Q: What surface does this nanobody cover on its target, the bacterial UPF0235 protein E6K71_10640?
Target sequence: MRLKLRVTPKSRADEIVGMREDGALHVRVSAAPESGKANDAVIRLLRQVLGLPGSAVRLKAGASSRDKWVELDGIDAAELTRRLGTDRT
Starting nanobody: QVQLVESGGGLVQAGGSLRLSCAASGFTFIPLAMGWYRQAPGKEREFVAAIRIAGGTTYYADSVKGRFTISRDNAKNTVYLQMNSLKPEDTAVYYCAVGGIGRSPSEIRFHYWGQGTQVTVSS

Predicted structure:
Amino acid sequence: MRLKLRVTPKSRADEIVGMREDGALHVRVSAAPESGKANDAVIRLLRQVLGLPGSAVRLKAGASSRDKWVELDGIDAAELTRRLGTDRT
Amino acid sequence: QVQLVESGGGLVQAGGSLRLSCAASGFTFIPLAMGWYRQAPGKEREFVAAIRIAGGTTYYADSVKGRFTISRDNAKNTVYLQMNSLKPEDTAVYYCAVGGIGRSPSEIRFHYWGQGTQVTVSS
């Protein structure tokens, strides 16, 4: 599935803080926005929270923007919402 | 612009019940976790209960398990705390909190707090 992100860099921690009604996520990362470090932190956070392998999370658009798009393999919108709502996966 | 508004506090006798509400506004998103903390006079603020979005996983401090129930209306960005079998030691200011999910799926970090609502339980 394709997922829209709003990313806030230079935060105190890496975390997913909210979800819009359309399924877009608000994400905070501690990394600075330059040199791809924020992008790497976002990808790692999504992998860890959603329980996906590294190849299943790919940045598709917005590499230099706070508004980003990622591709998630092996997960649909209903499963995304379910995994955000539980602590077992 | 972000605002958390608690309500439902008050004075109640031991054994009684209260229901607290917390309405979240000014967020451009639905928060992934909401919860309640409390602070009694002269004591440190302590965790009471939390709930996660969608799946509804709930967490409780041992001191309130079986007596308090947290619930959430995601459409209204509102969280509720049903407090039953109240004891004088439950007397505190109760704070609503909003947080996110960190790198561990079980990790909730609270970043926004309301101004609190007073709960007083008389013997």
């Amino acid at each position: 599935m394709r997922l829209k992100l709003r990313v806030t860099p230079k935060s105190r921690a890496d975390e997913i803080v909210g979800m819009r009604e359309d399924g877009a996520l608000h994400v905070r990362v501690s990394a600075a926005p330059e040199s791809g470090k924020a992008n790497d932190a976002v990808i790692r956070l999504l992998r860890q929270v959603l329980g996906l392998p590294g190849s299943a999370v790919r940045l598709k658009a917005g590499a230099s923007s706070r508004d980003k798009w990622v591709e998630l393999d092996g997960i649909d919108a209903a499963e995304l919402t379910r995994r955000l709502g539980t602590d077992r996966t | 612009q972000v605002q958390l508004v608690e309500s439902g506090g008050g004075l109640v006798q031991a054994g009684g019940s209260l229901r607290l509400s917390c309405a979240a506004s000014g967020f451009t998103f639905i928060p992934l976790a909401m919860g309640w903390y409390r602070q009694a006079p002269g004591k440190e603020r302590e965790f009471v209960a939390a709930i996660r979005i969608a799946g509804g996983t709930t967490y409780y401090a041992d001191s309130v398990k079986g007596r308090f129930t947290i619930s959430r209306d995601n459409a209204k960005n509102t969280v509720y705390l049903q407090m039953n079998s109240l004891k004088p030691e439950d007397t505190a200011v109760y704070y609503c909190a909003v947080g996110g999910i960190g790198r561990s799926p079980s990790e909730i970090r609270f970043h926004y707090w309301g101004q609190g609502t007073q709960v007083t339980v008389s013997s």

A: It covers a strand around target Ile16 to Met19, neighbouring helices, and the tail beyond target Leu84. Numbering is sequential along each chain, with no antibody scheme. Structures and outcomes alike are computed, not measured, and each effect comes from comparing modelled interfaces.

Q: What do the replacements Thr28Leu and Phe29Arg do in the binder's CDR1?

A: They are predicted to leave binding about unchanged, so the starting design stays. Leu28 takes over packing on target Val17 and Gly18 from Phe29, while Arg29 forms a salt bridge with target Glu21. Lost CDR2 contacts may offset the gains.

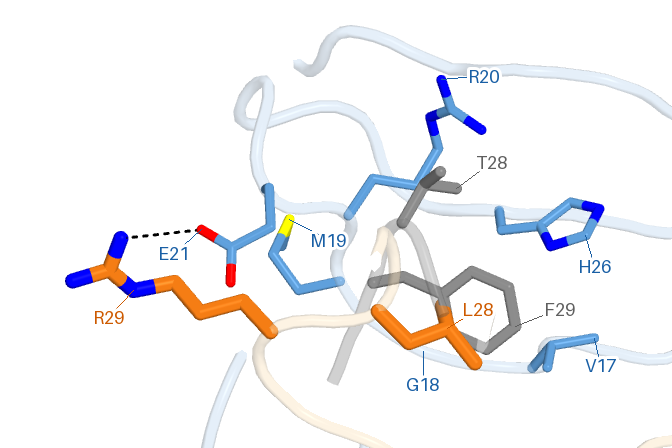
Thr28Leu and Phe29Arg near target Val17, Gly18 and Glu21, with old side chains gray, new ones orange and target residues blue. Each close-up shows one of several predicted models, with close polar atoms joined by dashes; the text goes by what most predictions agree on, which may be fewer bonds.

Q: And Ile101Phe with Arg109Lys, in CDR3?

A: This candidate is predicted to diminish binding and is dropped. Ile101 originally bonds backbone to backbone with target Ile16 and touches target Val49, and Arg109 rests on target Ala13. The candidate's placement is too uncertain to say what replaces those contacts.

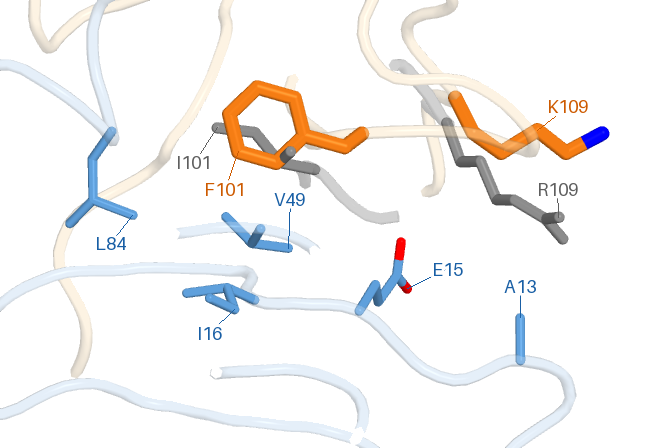
Ile101Phe and Arg109Lys laid onto the earlier design's pose, near target Ala13, Ile16 and Val49.

Q: What about Phe29Tyr alone?

A: It is predicted to boost binding greatly, giving the best design so far. Either ring lies against target Val17, Gly18, Met19 and His26. Binder Thr57 shifts toward target Asp87, but the contacts do not clearly explain why an added hydroxyl matters so much.

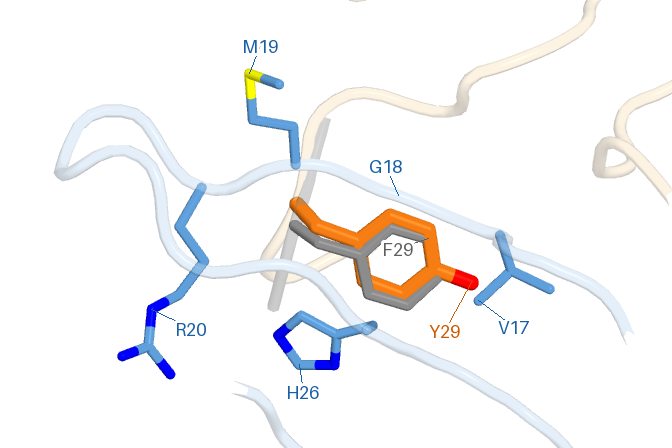
Phe29Tyr beside target Val17, Gly18, Met19 and His26.

Q: How does Leu32Thr, also in CDR1, fare?

A: Predicted binding diminishes, so leucine stays. Thr32 keeps the backbone hydrogen bond to target Val17 and adds a bond to target Ile16, but no longer reaches target Gly18 or Leu84. Leucine's longer, nonpolar side chain probably fits this hydrophobic patch better.

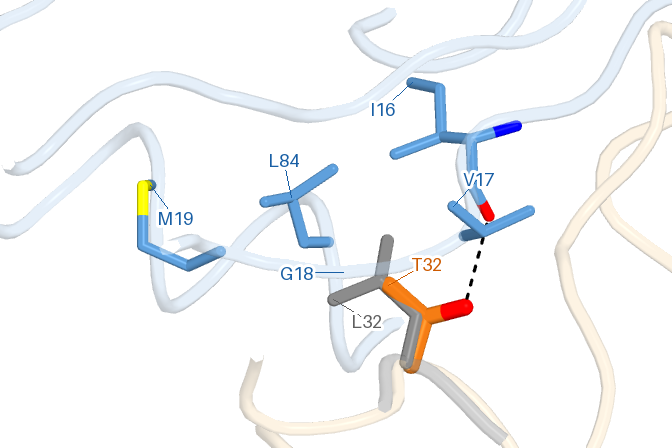
Leu32Thr among target Ile16, Val17, Gly18 and Leu84.

Q: What happens with Gly100Met and Ile101Tyr in CDR3?

A: The pair is predicted to diminish binding sharply and is discarded. Met100 reaches target Val17 and Arg28, where glycine made little contact, and Tyr101 trades target Val49 for Leu84. Binder Leu32 loses its backbone bond to target Val17 and its packing on Leu84, suggesting that the added bulk displaces it.

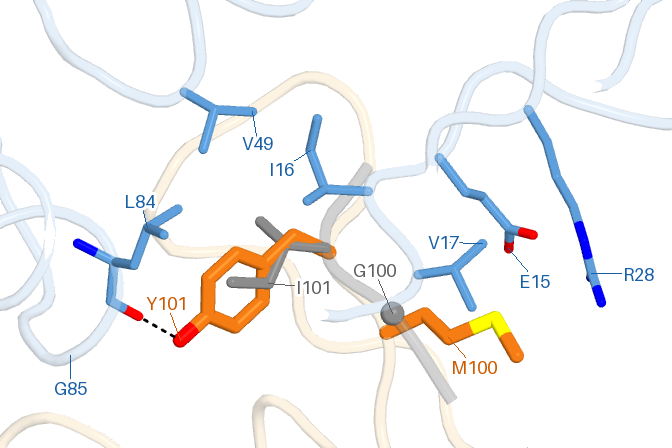
Gly100Met and Ile101Tyr near target Ile16, Val17, Arg28 and Leu84.

Q: And Thr28Ser with Arg52Tyr in CDR2?

A: Binding is predicted to hold steady, and neither is kept. Binder position 28 remains peripheral. Tyr52 lies on target Leu84 and Gly85 but gives up arginine's contacts with target Thr86 and Asp87, perhaps an even exchange.

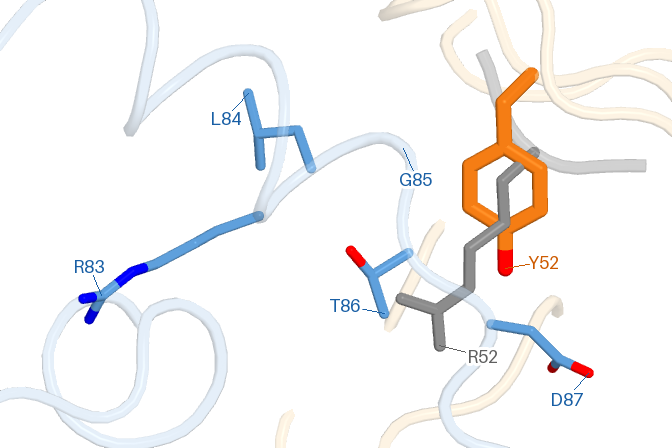
Arg52Tyr beside target Leu84, Gly85, Thr86 and Asp87.

Q: What about Ile30Thr in CDR1 with Arg103Gly in CDR3?

A: Together they are predicted to boost binding, and both enter the best design so far. Thr30 preserves the backbone bond to target Met19, while Gly103 largely gives up arginine's contact with target Asp14. The starting Arg103 sits near target Arg44, so relieved charge repulsion is plausible, though neither replacement is isolated.

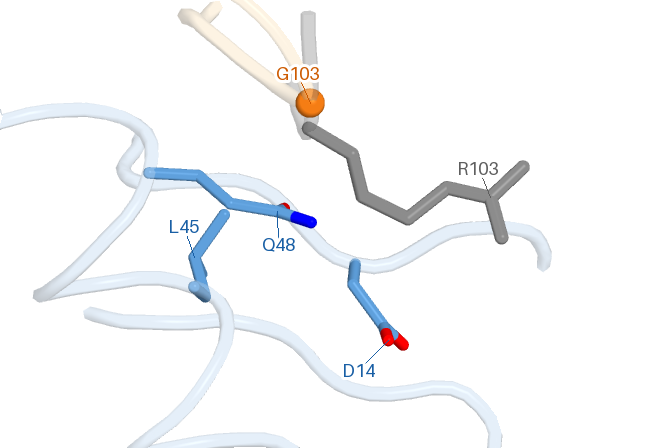
Arg103Gly near target Asp14, Leu45 and Gln48.

Q: Does Ala54Asn in CDR2 change anything?

A: Predicted binding is essentially the same, so this candidate is passed over. Ala54 has no stable contact by now, and asparagine only grazes target Thr81.

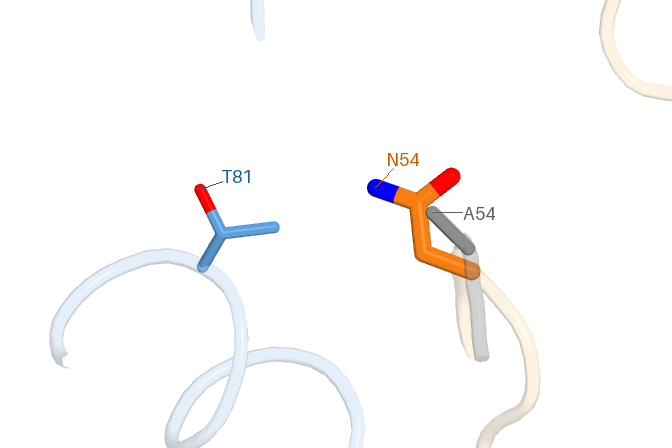
Ala54Asn near target Thr81.

Q: What if Ala54Asn comes with Ser106Gly in CDR3?

A: That combination is predicted to boost binding and becomes the best design so far. Where serine only brushed target Asp87, the Gly106 backbone forms a hydrogen bond with it. Since Ala54Asn alone is neutral, glycine likely makes the difference, perhaps by letting the loop bend closer.

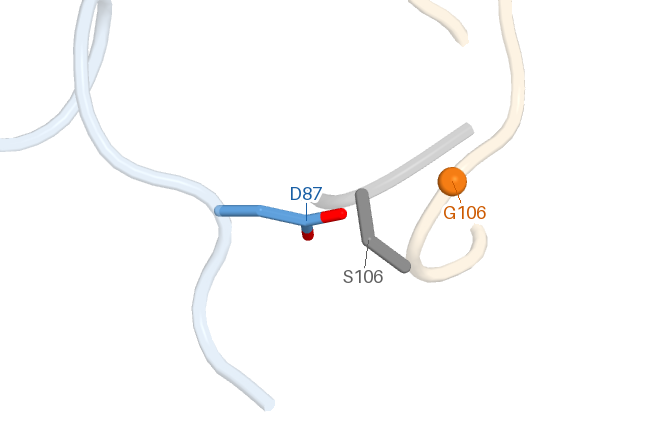
Ser106Gly beside target Asp87.

Q: How about Leu32His with Tyr59Thr in CDR2?

A: They are predicted to diminish binding severely and are set aside. His32 still bonds to target Val17 and reaches target Leu84, but stops packing on target Ile16 and Gly18. Thr59 loses tyrosine's hydrogen bond and packing with target Asp87, probably being too short. Either loss could matter.

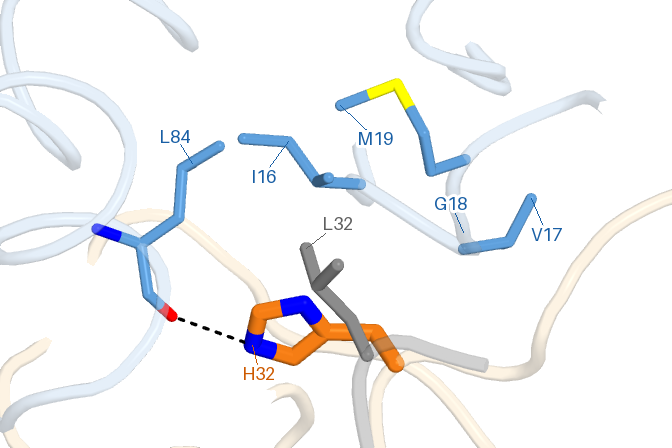
Leu32His among target Ile16, Val17, Gly18 and Leu84.

Q: And Ile53Met, in CDR2?

A: This replacement is predicted to diminish binding greatly, so isoleucine remains. Ile53 rests against target Leu84, whereas methionine finds no lasting contact, and binder Thr57 loses its bond to the target Asp87 backbone. The stiffer, branched side chain may help hold CDR2 in position.

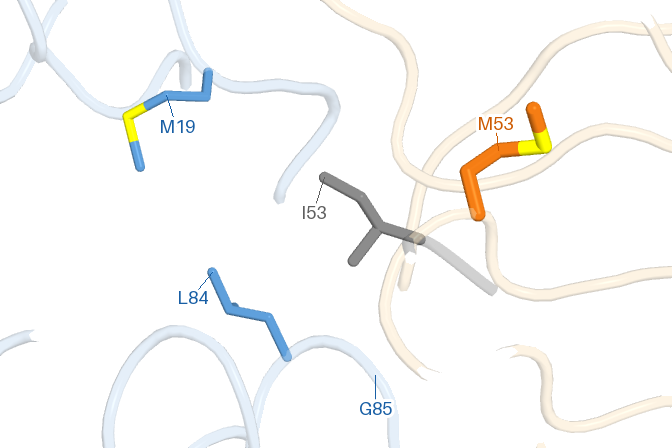
Ile53Met near target Met19, Leu84 and Gly85.

Q: What do Ile101Phe and Pro105Arg do in CDR3?

A: They are predicted to diminish binding and are not adopted. Phe101 keeps the backbone bond to target Ile16 and touches target Val49, but Arg105 loses proline's contact with target Thr89. Binder Gly106 also lets go of target Asp87, so proline may help shape this turn.

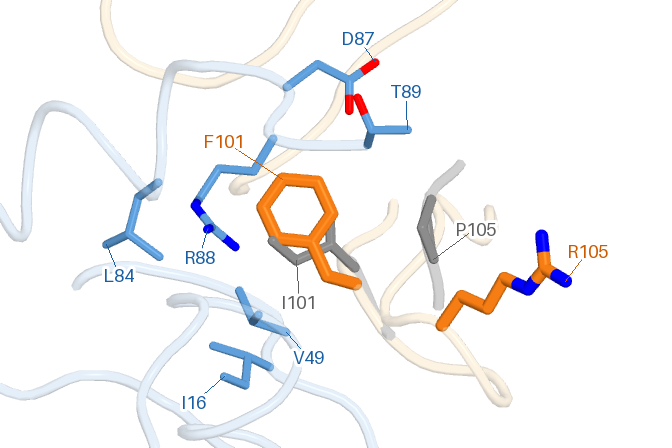
Ile101Phe and Pro105Arg near target Ile16, Val49, Asp87 and Thr89.

Q: What about Asn54Tyr and Thr57Tyr in CDR2?

A: Predicted binding diminishes, and the best design so far stands. Tyr54 reaches further than asparagine, onto target Met19 and Thr81. Tyr57 still touches target Asp87 but lacks threonine's hydrogen bonds to the backbone of target Gly85 and Asp87. Binder Arg52 and Ile53 also lose target Leu84, suggesting a shifted loop.

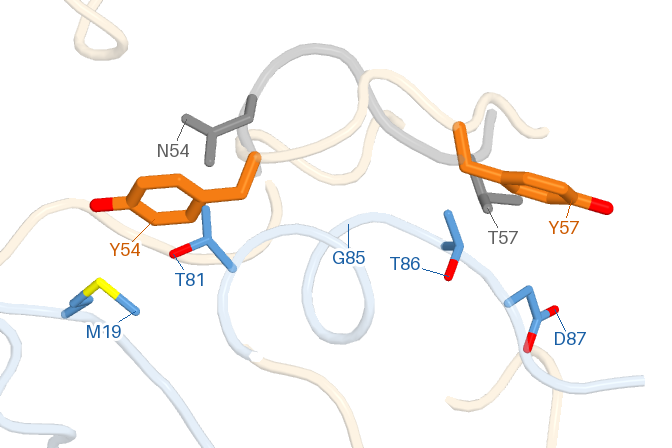
Asn54Tyr and Thr57Tyr near target Met19, Thr81, Gly85 and Asp87.

Q: And Ile101Leu with His111Ala, in CDR3?

A: The pair is predicted to diminish binding steeply and is left behind. Leu101 retains the backbone bond to target Ile16 and touches target Val49. Ala111 cannot reproduce histidine's hydrogen bond and packing with target Glu15, and binder Gly106 loses target Asp87. The missing histidine is a plausible cause, though it is not isolated.

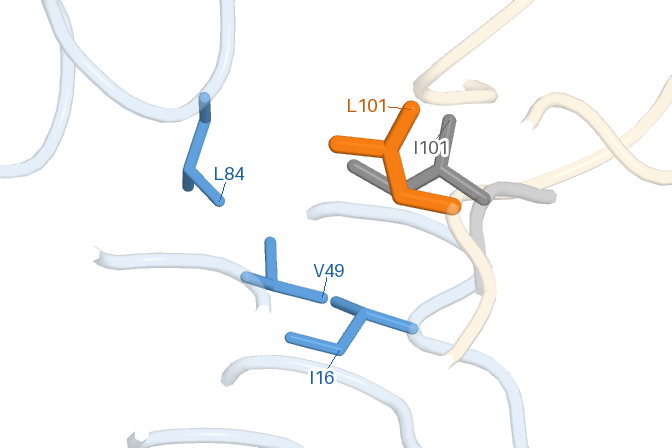
Ile101Leu near target Ile16, Val49 and Leu84.

Q: How do Gly102Pro and Gly103Ser fare in the same loop?

A: They are predicted to diminish binding greatly, so both glycines stay. Pro102, like glycine, only skims the target, while Ser103 gains a hydrogen bond to target Gln48. Binder Arg52 and Thr57 stop packing on target Asp87. The local contacts do not explain the drop, but the loop may need glycine's backbone freedom.

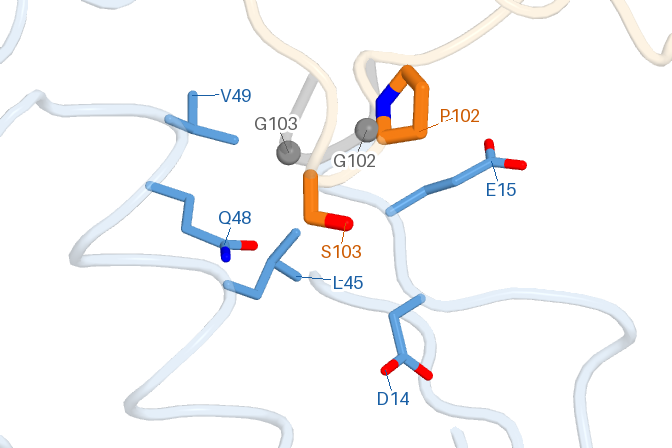
Gly102Pro and Gly103Ser near target Asp14, Leu45, Gln48 and Val49.

Q: What does Asn54Tyr do by itself?

A: It is predicted to diminish binding and is not kept. The ring again gains target Met19 and Thr81, while binder Arg52 and Ile53 again lose target Leu84. Since alanine and asparagine perform alike here, tyrosine's bulk probably unseats its neighbours, which could also explain the result with Thr57Tyr.

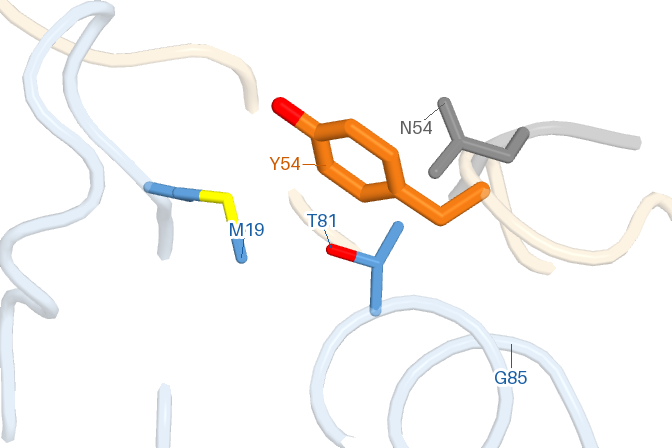
Asn54Tyr near target Met19, Thr81 and Gly85.

Q: Which design is best overall?

A: The one carrying Phe29Tyr, Ile30Thr, Ala54Asn, Arg103Gly and Ser106Gly. It has a confidently modelled interface and is predicted to bind far better than the start.
Final nanobody: QVQLVESGGGLVQAGGSLRLSCAASGFTYTPLAMGWYRQAPGKEREFVAAIRINGGTTYYADSVKGRFTISRDNAKNTVYLQMNSLKPEDTAVYYCAVGGIGGSPGEIRFHYWGQGTQVTVSS

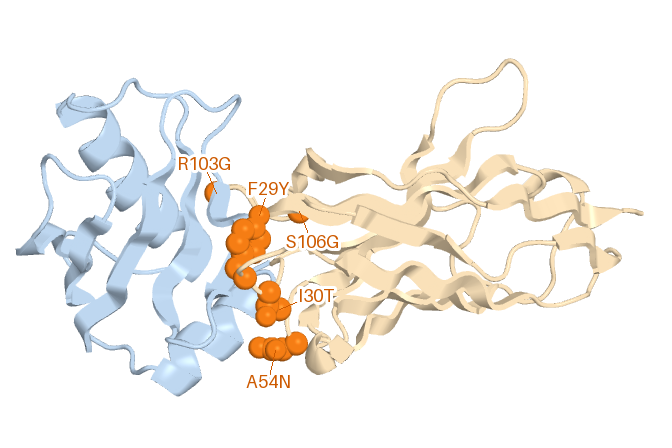
The final complex, with the target pale blue, the binder pale orange and side chains that differ from the start as orange spheres.

Q: What does this target want from a binder?

A: The predictions favor backbone hydrogen bonds from binder positions 30, 32 and 101 to target Met19, Val17 and Ile16, with tyrosine at binder position 29 lying over that strand. Target Leu84 suits branched, nonpolar partners, namely binder Leu32 and Ile53.

Acidic target Asp87 is met by a salt bridge from binder Arg52 and hydrogen bonds from binder Thr57, Tyr59 and Gly106, although a candidate with tyrosine at 52 does about as well. Binder His111 supplies a polar partner for target Glu15.

The favored CDR3 keeps Ile101, Pro105 and glycines at 102, 103 and 106, though most of that evidence comes from paired replacements. The predictions argue against polar residues at binder position 32, methionine at 53, a bulky ring at 54, and added bulk at 100 and 101, where new contacts can come at the expense of established ones.